Designing a minibinder for ribonuclease M5

The target is ribonuclease M5 from Dialister micraerophilus.

Target sequence: MIRQVIIVEGKSDEARIKQAVEADVITTGGLSLRSVVVEEIRFAYEKRGIIILTDPDGPGEKIRKRLTRLFPDALHAFIPKSKASTSKDVGIENASCESIREALLNLKINYQKDSKEFSMKDLIENNLSGAEKCVEKRNKVGALLGIGYGNSKQFLKKLNHFGITRDDWNKAIRMCGDEND

Starting binder sequence: QTEKEELFRIVDDIFFKMFLRLRKMFREYEEKHGFGDDDDEPVQPFRMMFRMLRAMEKEMMAALQ

Computed backbone of the complex, before any changes:
């Protein structure tokens, strides 16, 4: 039984999580984060702690950002977009139980202090921004680093906020280059 | 002191499980009656019950001191 309450977006996500692990789950019900839902999450945060596990897409990252501001000590789980996608949609409800368990074994901590280790130059020099097929490469590197989906800005912020070392980065870049070459 | 700590844990677990149950019941009620996520009127009874639950927990924890 996982002690922390897992925060997901919807009931389908909740159902899939409960198939994968024994845990309590709270759904946000959407981007609005109604005040009553925030009250529920705050109680869970204070009593058990929370794990934020949102869809690996733009709306999911916006929810993660808002929850992070409200709950700075939350733990973070990331599922690669490729493992949560079908031909028709993206969502945790599409992820295998194995992918969910893997994400929950590789939790990240948001370090409140903004690291300046990485810059946009790092992304550009490695073809993760502004290059042909940069989105595909960025998603692959994100999966290797365990920080999931993000546009260039979101990706850079996650590199600097979730304890990614330069060594981690170098290994992921090398593996992605080797695998694609 | 260990027994006192165990009683606090038991009370904490009971109230947390009651919270989860109450939340689930209210979400089922909202769905059954077609209430959306922006309808404040349907959520007021839940907020009152939730706040009463928290107040009861605080009183029981204080009594165990």
């Amino acid at each position: 039984m996982i002690r922390q309450v897992i925060i997901v977006e919807g009931k389908s996500d909740e159902a899939r999580i409960k198939q994968a692990v024994e845990a309590d789950v709270i759904t946000t019900g959407g981007l609005s984060l109604r005040s009553v839902v925030v009250e529920e999450i705050r109680f869970a945060y204070e009593k058990r702690g929370i794990i934020i596990l949102t869809d690996p897409d733009g709306p999911g990252e916006k929810i993660r950002k808002r929850l992070t501001r409200l709950f700075p000590d939350a733990l973070h789980a990331f599922i690669p977009k490729s493992k949560a996608s079908t031909s028709k949609d993206v969502g945790i409800e599409n992820a295998s139980c194995e992918s969910i368990r893997e994400a929950l074994l590789n939790l990240k901590i948001n370090y409140q202090k903004d690291s300046k280790e990485f810059s946009m130059k790092d992304l550009i020099e490695n073809n993760l921004s502004g290059a042909e097929k940069c989105v595909e490469k960025r998603n692959k590197v994100g999966a290797l680093l365990g920080i999931g989906y993000g546009n260039s800005k979101q990706f850079l912020k996650k590199l600097n906020h979730f304890g990614i070392t330069r060594d981690d980065w170098n290994k992921a870049i090398r593996m992605c280059g080797d695998e694609n070459d | 002191q260990t027994e006192k700590e165990e009683l606090f844990r038991i009370v904490d677990d009971i109230f947390f499980k009651m919270f989860l149950r109450l939340r689930k019941m209210f979400r089922e009620y909202e769905e059954k009656h077609g209430f959306g996520d922006d309808d404040d009127e349907p959520v007021q009874p839940f907020r009152m019950m939730f706040r009463m639950l928290r107040a009861m927990e605080k009183e029981m924890m204080a009594a165990l001191q």

All structures and binding outcomes here come from computational prediction rather than measurement.

Problem: Could E31Q in the starting binder weaken the interaction with the target?

Solution: Yes, it is predicted to weaken it. Glu31, in the binder's first helix, forms a salt bridge with target Lys11. Glutamine is similar in size but neutral, so the missing charge may be the cause, although the variant cannot be placed reliably on the target.

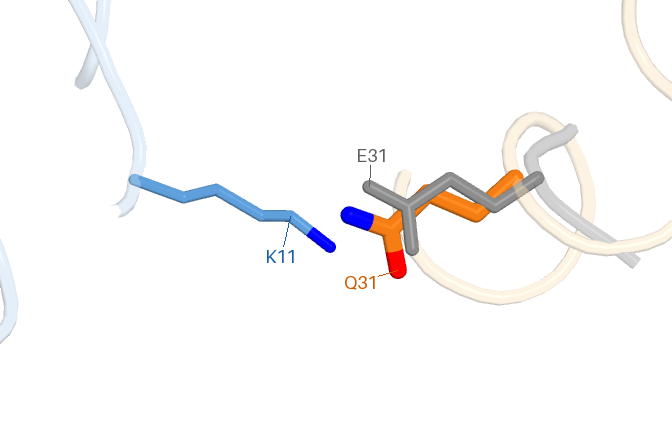
E31Q laid onto the earlier design's pose near target Lys11, with the old side chain gray, the new one orange and target residues blue. Dashes in these pictures mark polar contacts in a single prediction; only those that persist from model to model count as bonds in the text.

Problem: Is binding enhanced by R27L?

Solution: No, predicted binding is greatly diminished. Arg27, in the binder's first helix, lies near the like charge of target Arg34 but pairs with target Glu40. Leucine would remove both the repulsion and the salt bridge. Its placement is uncertain, but the result suggests that a long polar side chain matters here.

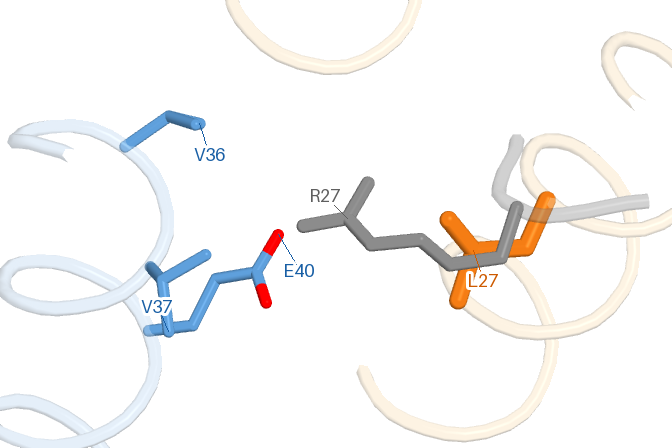
R27L with target Val36, Val37 and Glu40.

Problem: Would F50Y be a gain or a loss for binding?

Solution: A predicted loss. Phe50, in the binder's second helix, rests against target Glu39 and Phe43. Tyrosine adds a hydroxyl that may be awkward to bury there, though no dependable pose is available to confirm this.

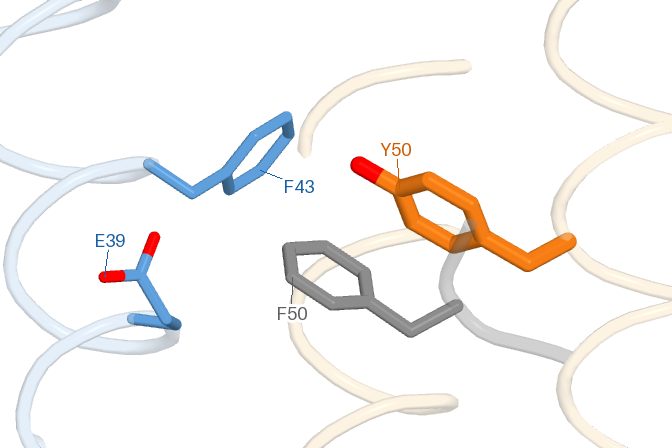
F50Y with target Glu39 and Phe43.

Problem: Does R47L favour binding or disfavour it?

Solution: The prediction favours it. Arg47, in the binder's second helix, hydrogen-bonds to target Ser35, lies against Val36 and forms a salt bridge with Glu39. Leucine keeps only the valine contact, and binder Asp13 also loses its bridge to target Arg48. A compact hydrophobic neighbour for the valine is apparently worth more than these polar links. This design becomes the parent sequence, on which further changes are made.

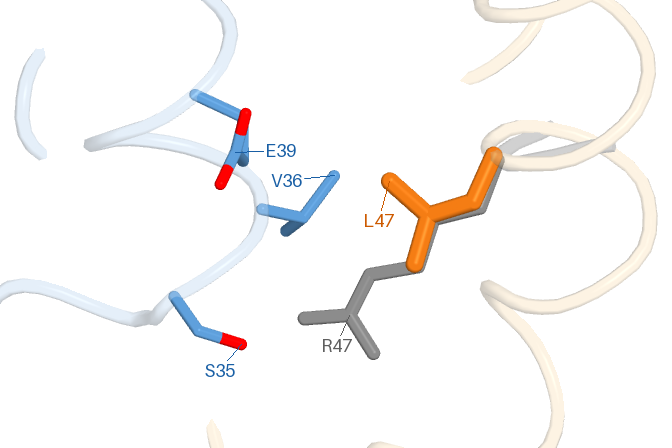
R47L with target Ser35, Val36 and Glu39.

Problem: Claim: the F50L variant and the parent sequence bind about equally. True or false?

Solution: True, as modelled. Leucine only grazes target Glu39 and Phe43, where the ring made fuller contact. Binder Phe16 and Phe19 lose some packing, while binder Phe26 and Leu47 gain some and Asp13 recovers its salt bridge, perhaps in compensation. Phe50 stays.

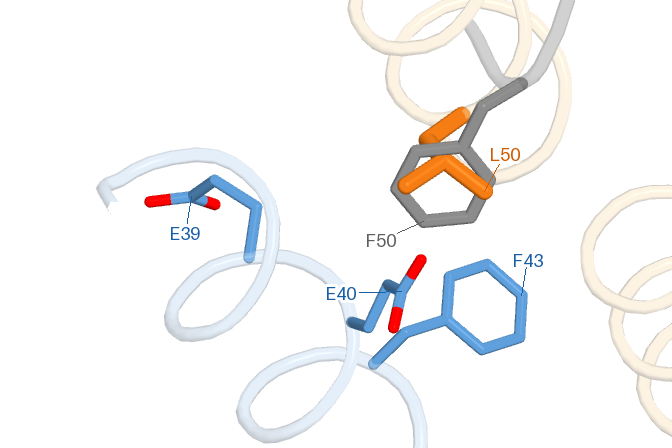
F50L with target Glu39, Glu40 and Phe43.

Problem: Tell me if F19Q compromises binding.

Solution: Yes, predicted binding is badly compromised. Phe19, in the binder's first helix, sits against target Ile26, Glu40 and Phe43. The variant has no trustworthy pose, but polar glutamine is probably a poor substitute for a ring on this largely hydrophobic patch.

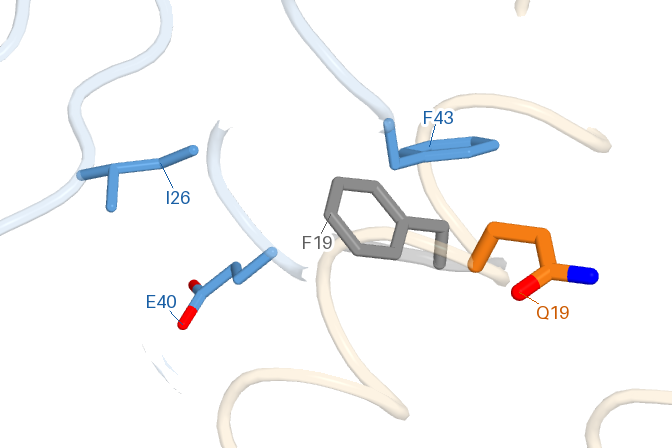
F19Q with target Ile26, Glu40 and Phe43.

Problem: Could F16W weaken the interaction?

Solution: Unlikely; it is predicted to strengthen it greatly. Tryptophan, in the binder's first helix, meets the same target residues as phenylalanine: Val5, Phe43, Ala44, Lys47 and Arg48. Its larger ring plausibly fills the space between the hydrophobic residues and the long basic side chains better. The binder also shifts, bringing its Phe19 onto target Ala44 and its Phe26 onto target Val36, while giving up packing against target Asp24 and Ile26. This design is now the parent sequence.

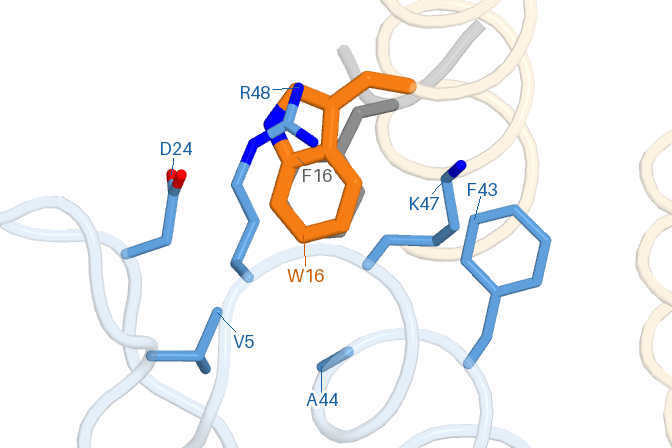
F16W with target Val5, Asp24, Phe43, Ala44, Lys47 and Arg48.

Problem: Is binding enhanced by L53F?

Solution: No, it is expected to be diminished. Both side chains reach from the binder's second helix to target Phe43. Binder Trp16 and Arg54 gain polar links, but binder Phe19 leaves target Ala44. The extra bulk may disturb neighbouring packing, though the contacts give no clear explanation.

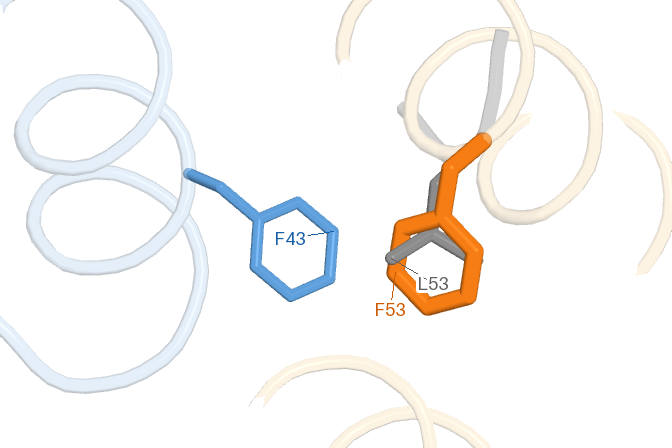
L53F with target Phe43.

Problem: Would F19I+R27T be a gain or a loss?

Solution: A large predicted loss. In the parent sequence, Phe19 covers target Glu40, Phe43 and Ala44, while Arg27 only brushes target Ile26, Thr27 and Glu40. Both replacements are shorter and beta-branched, a shape less suited to helices. The variant's pose is unresolved, and neither change can be blamed alone.

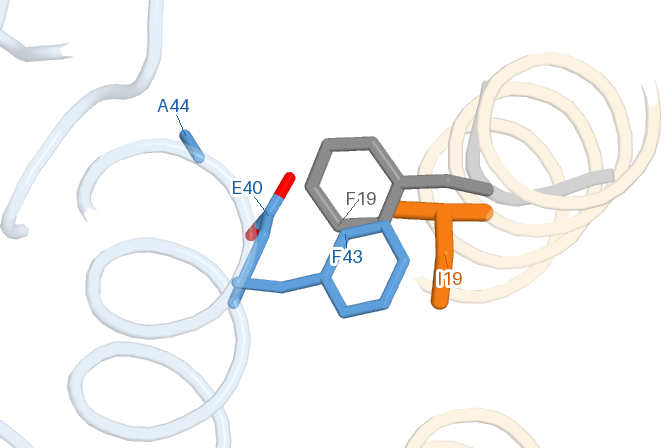
F19I with target Glu40, Phe43 and Ala44.

Problem: Does R27F favour binding or disfavour it?

Solution: It strongly disfavours it in the prediction. Phenylalanine finds no lasting contact with the target. Arginine's own contacts are light here, so they hardly explain so large a drop. Together with R27L, the result suggests a need for positive charge or flexible polar reach near target Glu40.

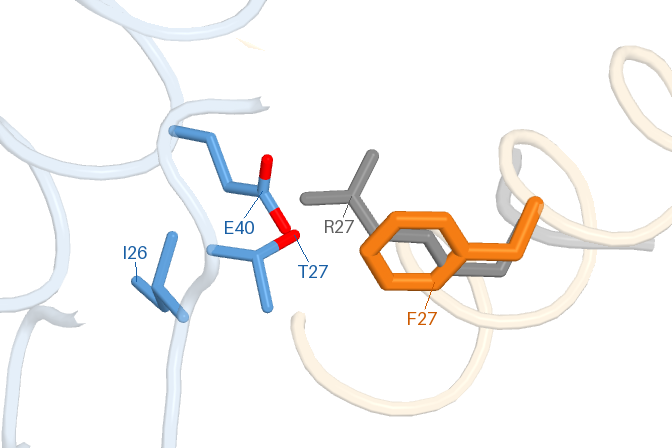
R27F with target Ile26, Thr27 and Glu40.

Problem: Claim: the R54Q variant and the parent sequence bind about equally. True or false?

Solution: False; the variant is predicted to bind worse. Arg54, in the binder's second helix, lies along target Arg42 and Phe43 and forms a salt bridge with Glu46. Glutamine keeps much of the packing but offers Glu46 only a hydrogen bond. The charge pair seems to outweigh any repulsion from target Arg42.

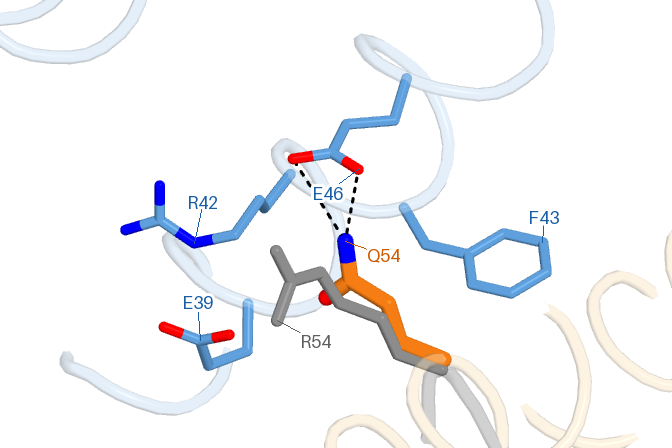
R54Q with target Glu39, Arg42, Phe43 and Glu46.

Problem: Tell me if F35M compromises binding.

Solution: No, predicted binding is intact. Phe35, in the loop between the binder's helices, just skims target Arg34, and methionine similarly skims target Gly29 and Arg34. So peripheral a contact probably contributes little. The parent sequence is kept.

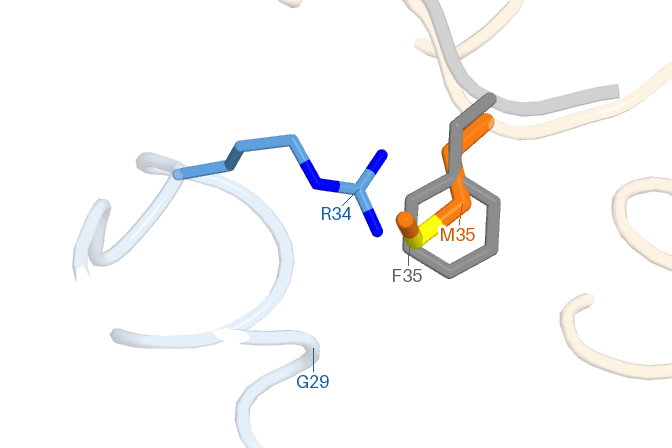
F35M with target Gly29 and Arg34.

Problem: Could R23K weaken the interaction?

Solution: Unlikely; predicted binding stays similar. Both residues reach from the binder's first helix to hydrogen-bond with the backbone of target Val25. Lysine trades arginine's packing and salt bridge at target Glu40 for contact with Ile26. Meanwhile, binder Phe26 meets target Glu40 and binder Arg27 bonds to the backbone of target Thr27. The exchange appears even, and the parent sequence stands.

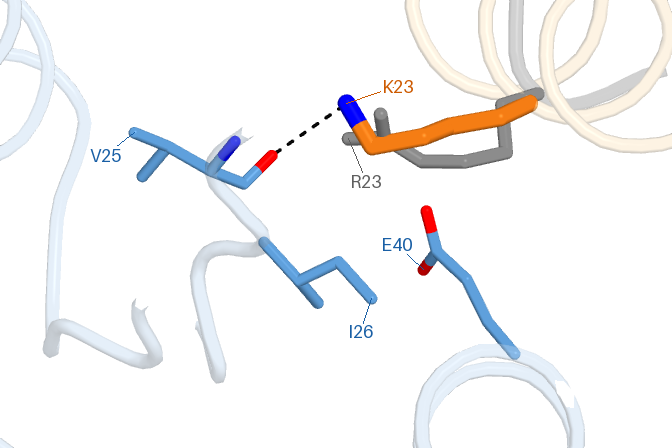
R23K with target Val25, Ile26 and Glu40.

Problem: Is binding enhanced by E30R+M61K?

Solution: No, predicted binding falls sharply. Reversing the charge of Glu30, in the binder's first helix, removes its salt bridge to target Arg34 and leaves arginine in faint contact with target Thr27, Thr28 and Gly29. In the second helix, Met61 hardly meets target Lys47, whereas lysine puts a like charge beside it. Both changes look electrostatically unfavourable, but their effects cannot be separated.

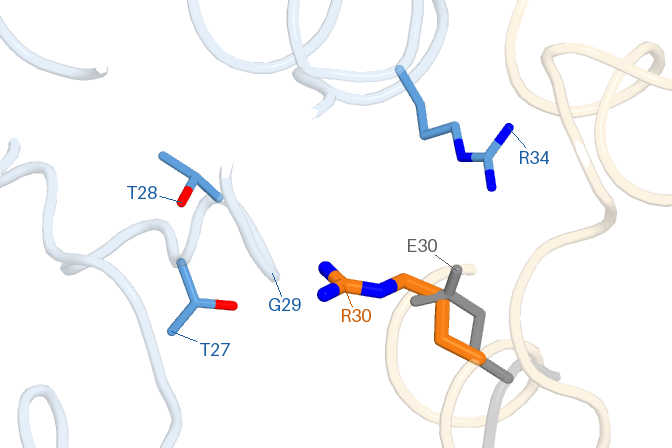
E30R with target Thr27, Thr28, Gly29 and Arg34.

Problem: Would R23K+V43Y be a gain or a loss?

Solution: A predicted gain. Lys23 keeps the backbone bond to target Val25 and lies against Ile26 and Glu40. In the binder's second helix, Val43 reaches only target Val36, while tyrosine also covers Arg34. Binder Phe26 adds packing and Arg27 bonds to target Thr27, although binder Glu30 loses its bridge to target Arg34. Since R23K alone makes little difference, the broader tyrosine probably supplies the gain, by itself or together with lysine. Both changes enter the parent sequence.

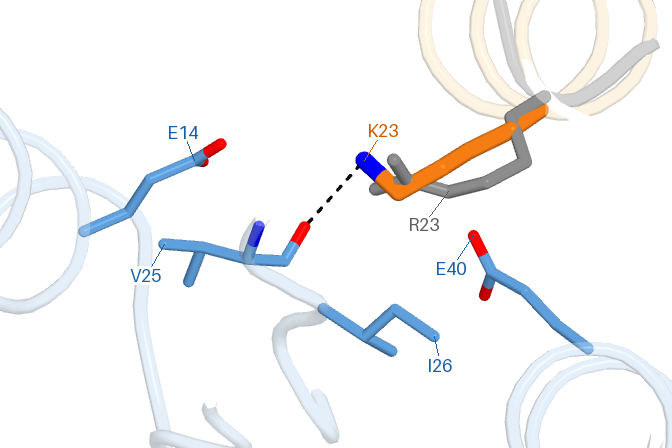
R23K with target Glu14, Val25, Ile26 and Glu40.

Problem: Does F35V favour binding or disfavour it?

Solution: Neither, the prediction suggests. Valine in the binder's loop makes fuller contact with target Arg34 than phenylalanine does. That arginine regains binder Glu30 as a partner, but loses binder Asp39 and Asp40 and comes near the like charge of binder Arg27. These effects seem to cancel, so Phe35 stays.

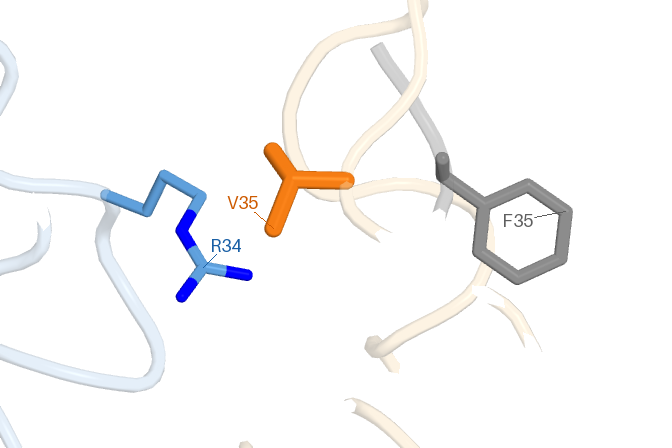
F35V with target Arg34.

Problem: Claim: the F46Y variant and the parent sequence bind about equally. True or false?

Solution: True, about equally in the model. Either ring, in the binder's second helix, makes only glancing contact with target Val36, so the hydroxyl probably has little to affect. Binder Glu30 gains a bridge to target Lys11, and binder Phe35 replaces Phe26 against target Val37, with no evident net benefit. The change is not kept.

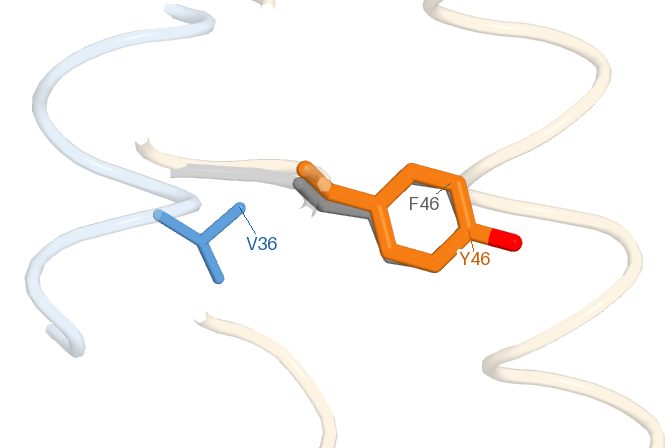
F46Y with target Val36.

The best design carries F16W+R23K+V43Y+R47L. It has a confidently modelled interface and is predicted to bind far better than the starting binder.

Final binder sequence: QTEKEELFRIVDDIFWKMFLRLKKMFREYEEKHGFGDDDDEPYQPFLMMFRMLRAMEKEMMAALQ

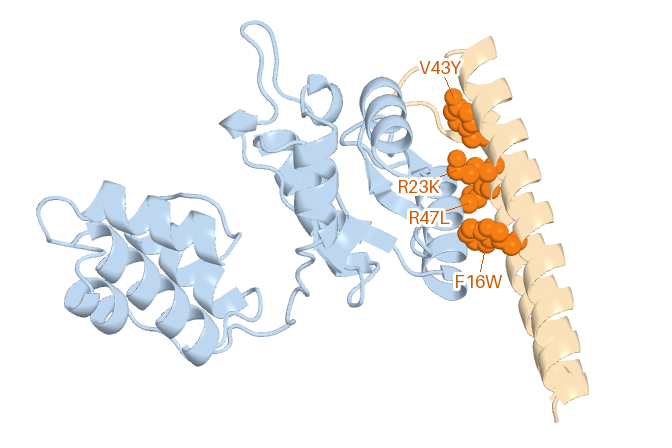
The final complex, with the target pale blue, the binder pale orange and side chains that differ from the start as orange spheres.

What, then, does this target want? The predictions favour hydrophobic coverage of its helix around Val36, Phe43 and Ala44. On the binder, that means a large tryptophan at 16, phenylalanine at 19, leucine at 47 and 53, and phenylalanine or leucine at 50. Binder Phe26 adds packing, and Tyr43, seen only alongside Lys23, extends the coverage to target Arg34.

Around this core, the predictions favour matched charges: binder Arg27 near target Glu40, binder Glu31 by target Lys11, and binder Arg54 by target Glu46. Either lysine or arginine at binder position 23 can hold the backbone of target Val25, while positions 35 and 46 tolerate the substitutions tried. The predictions argue against glutamine at 19, 31 or 54, hydrophobic residues at 27, a hydroxyl on the ring at 50, extra bulk at 53, and adding positive charges at 30 and 61 together.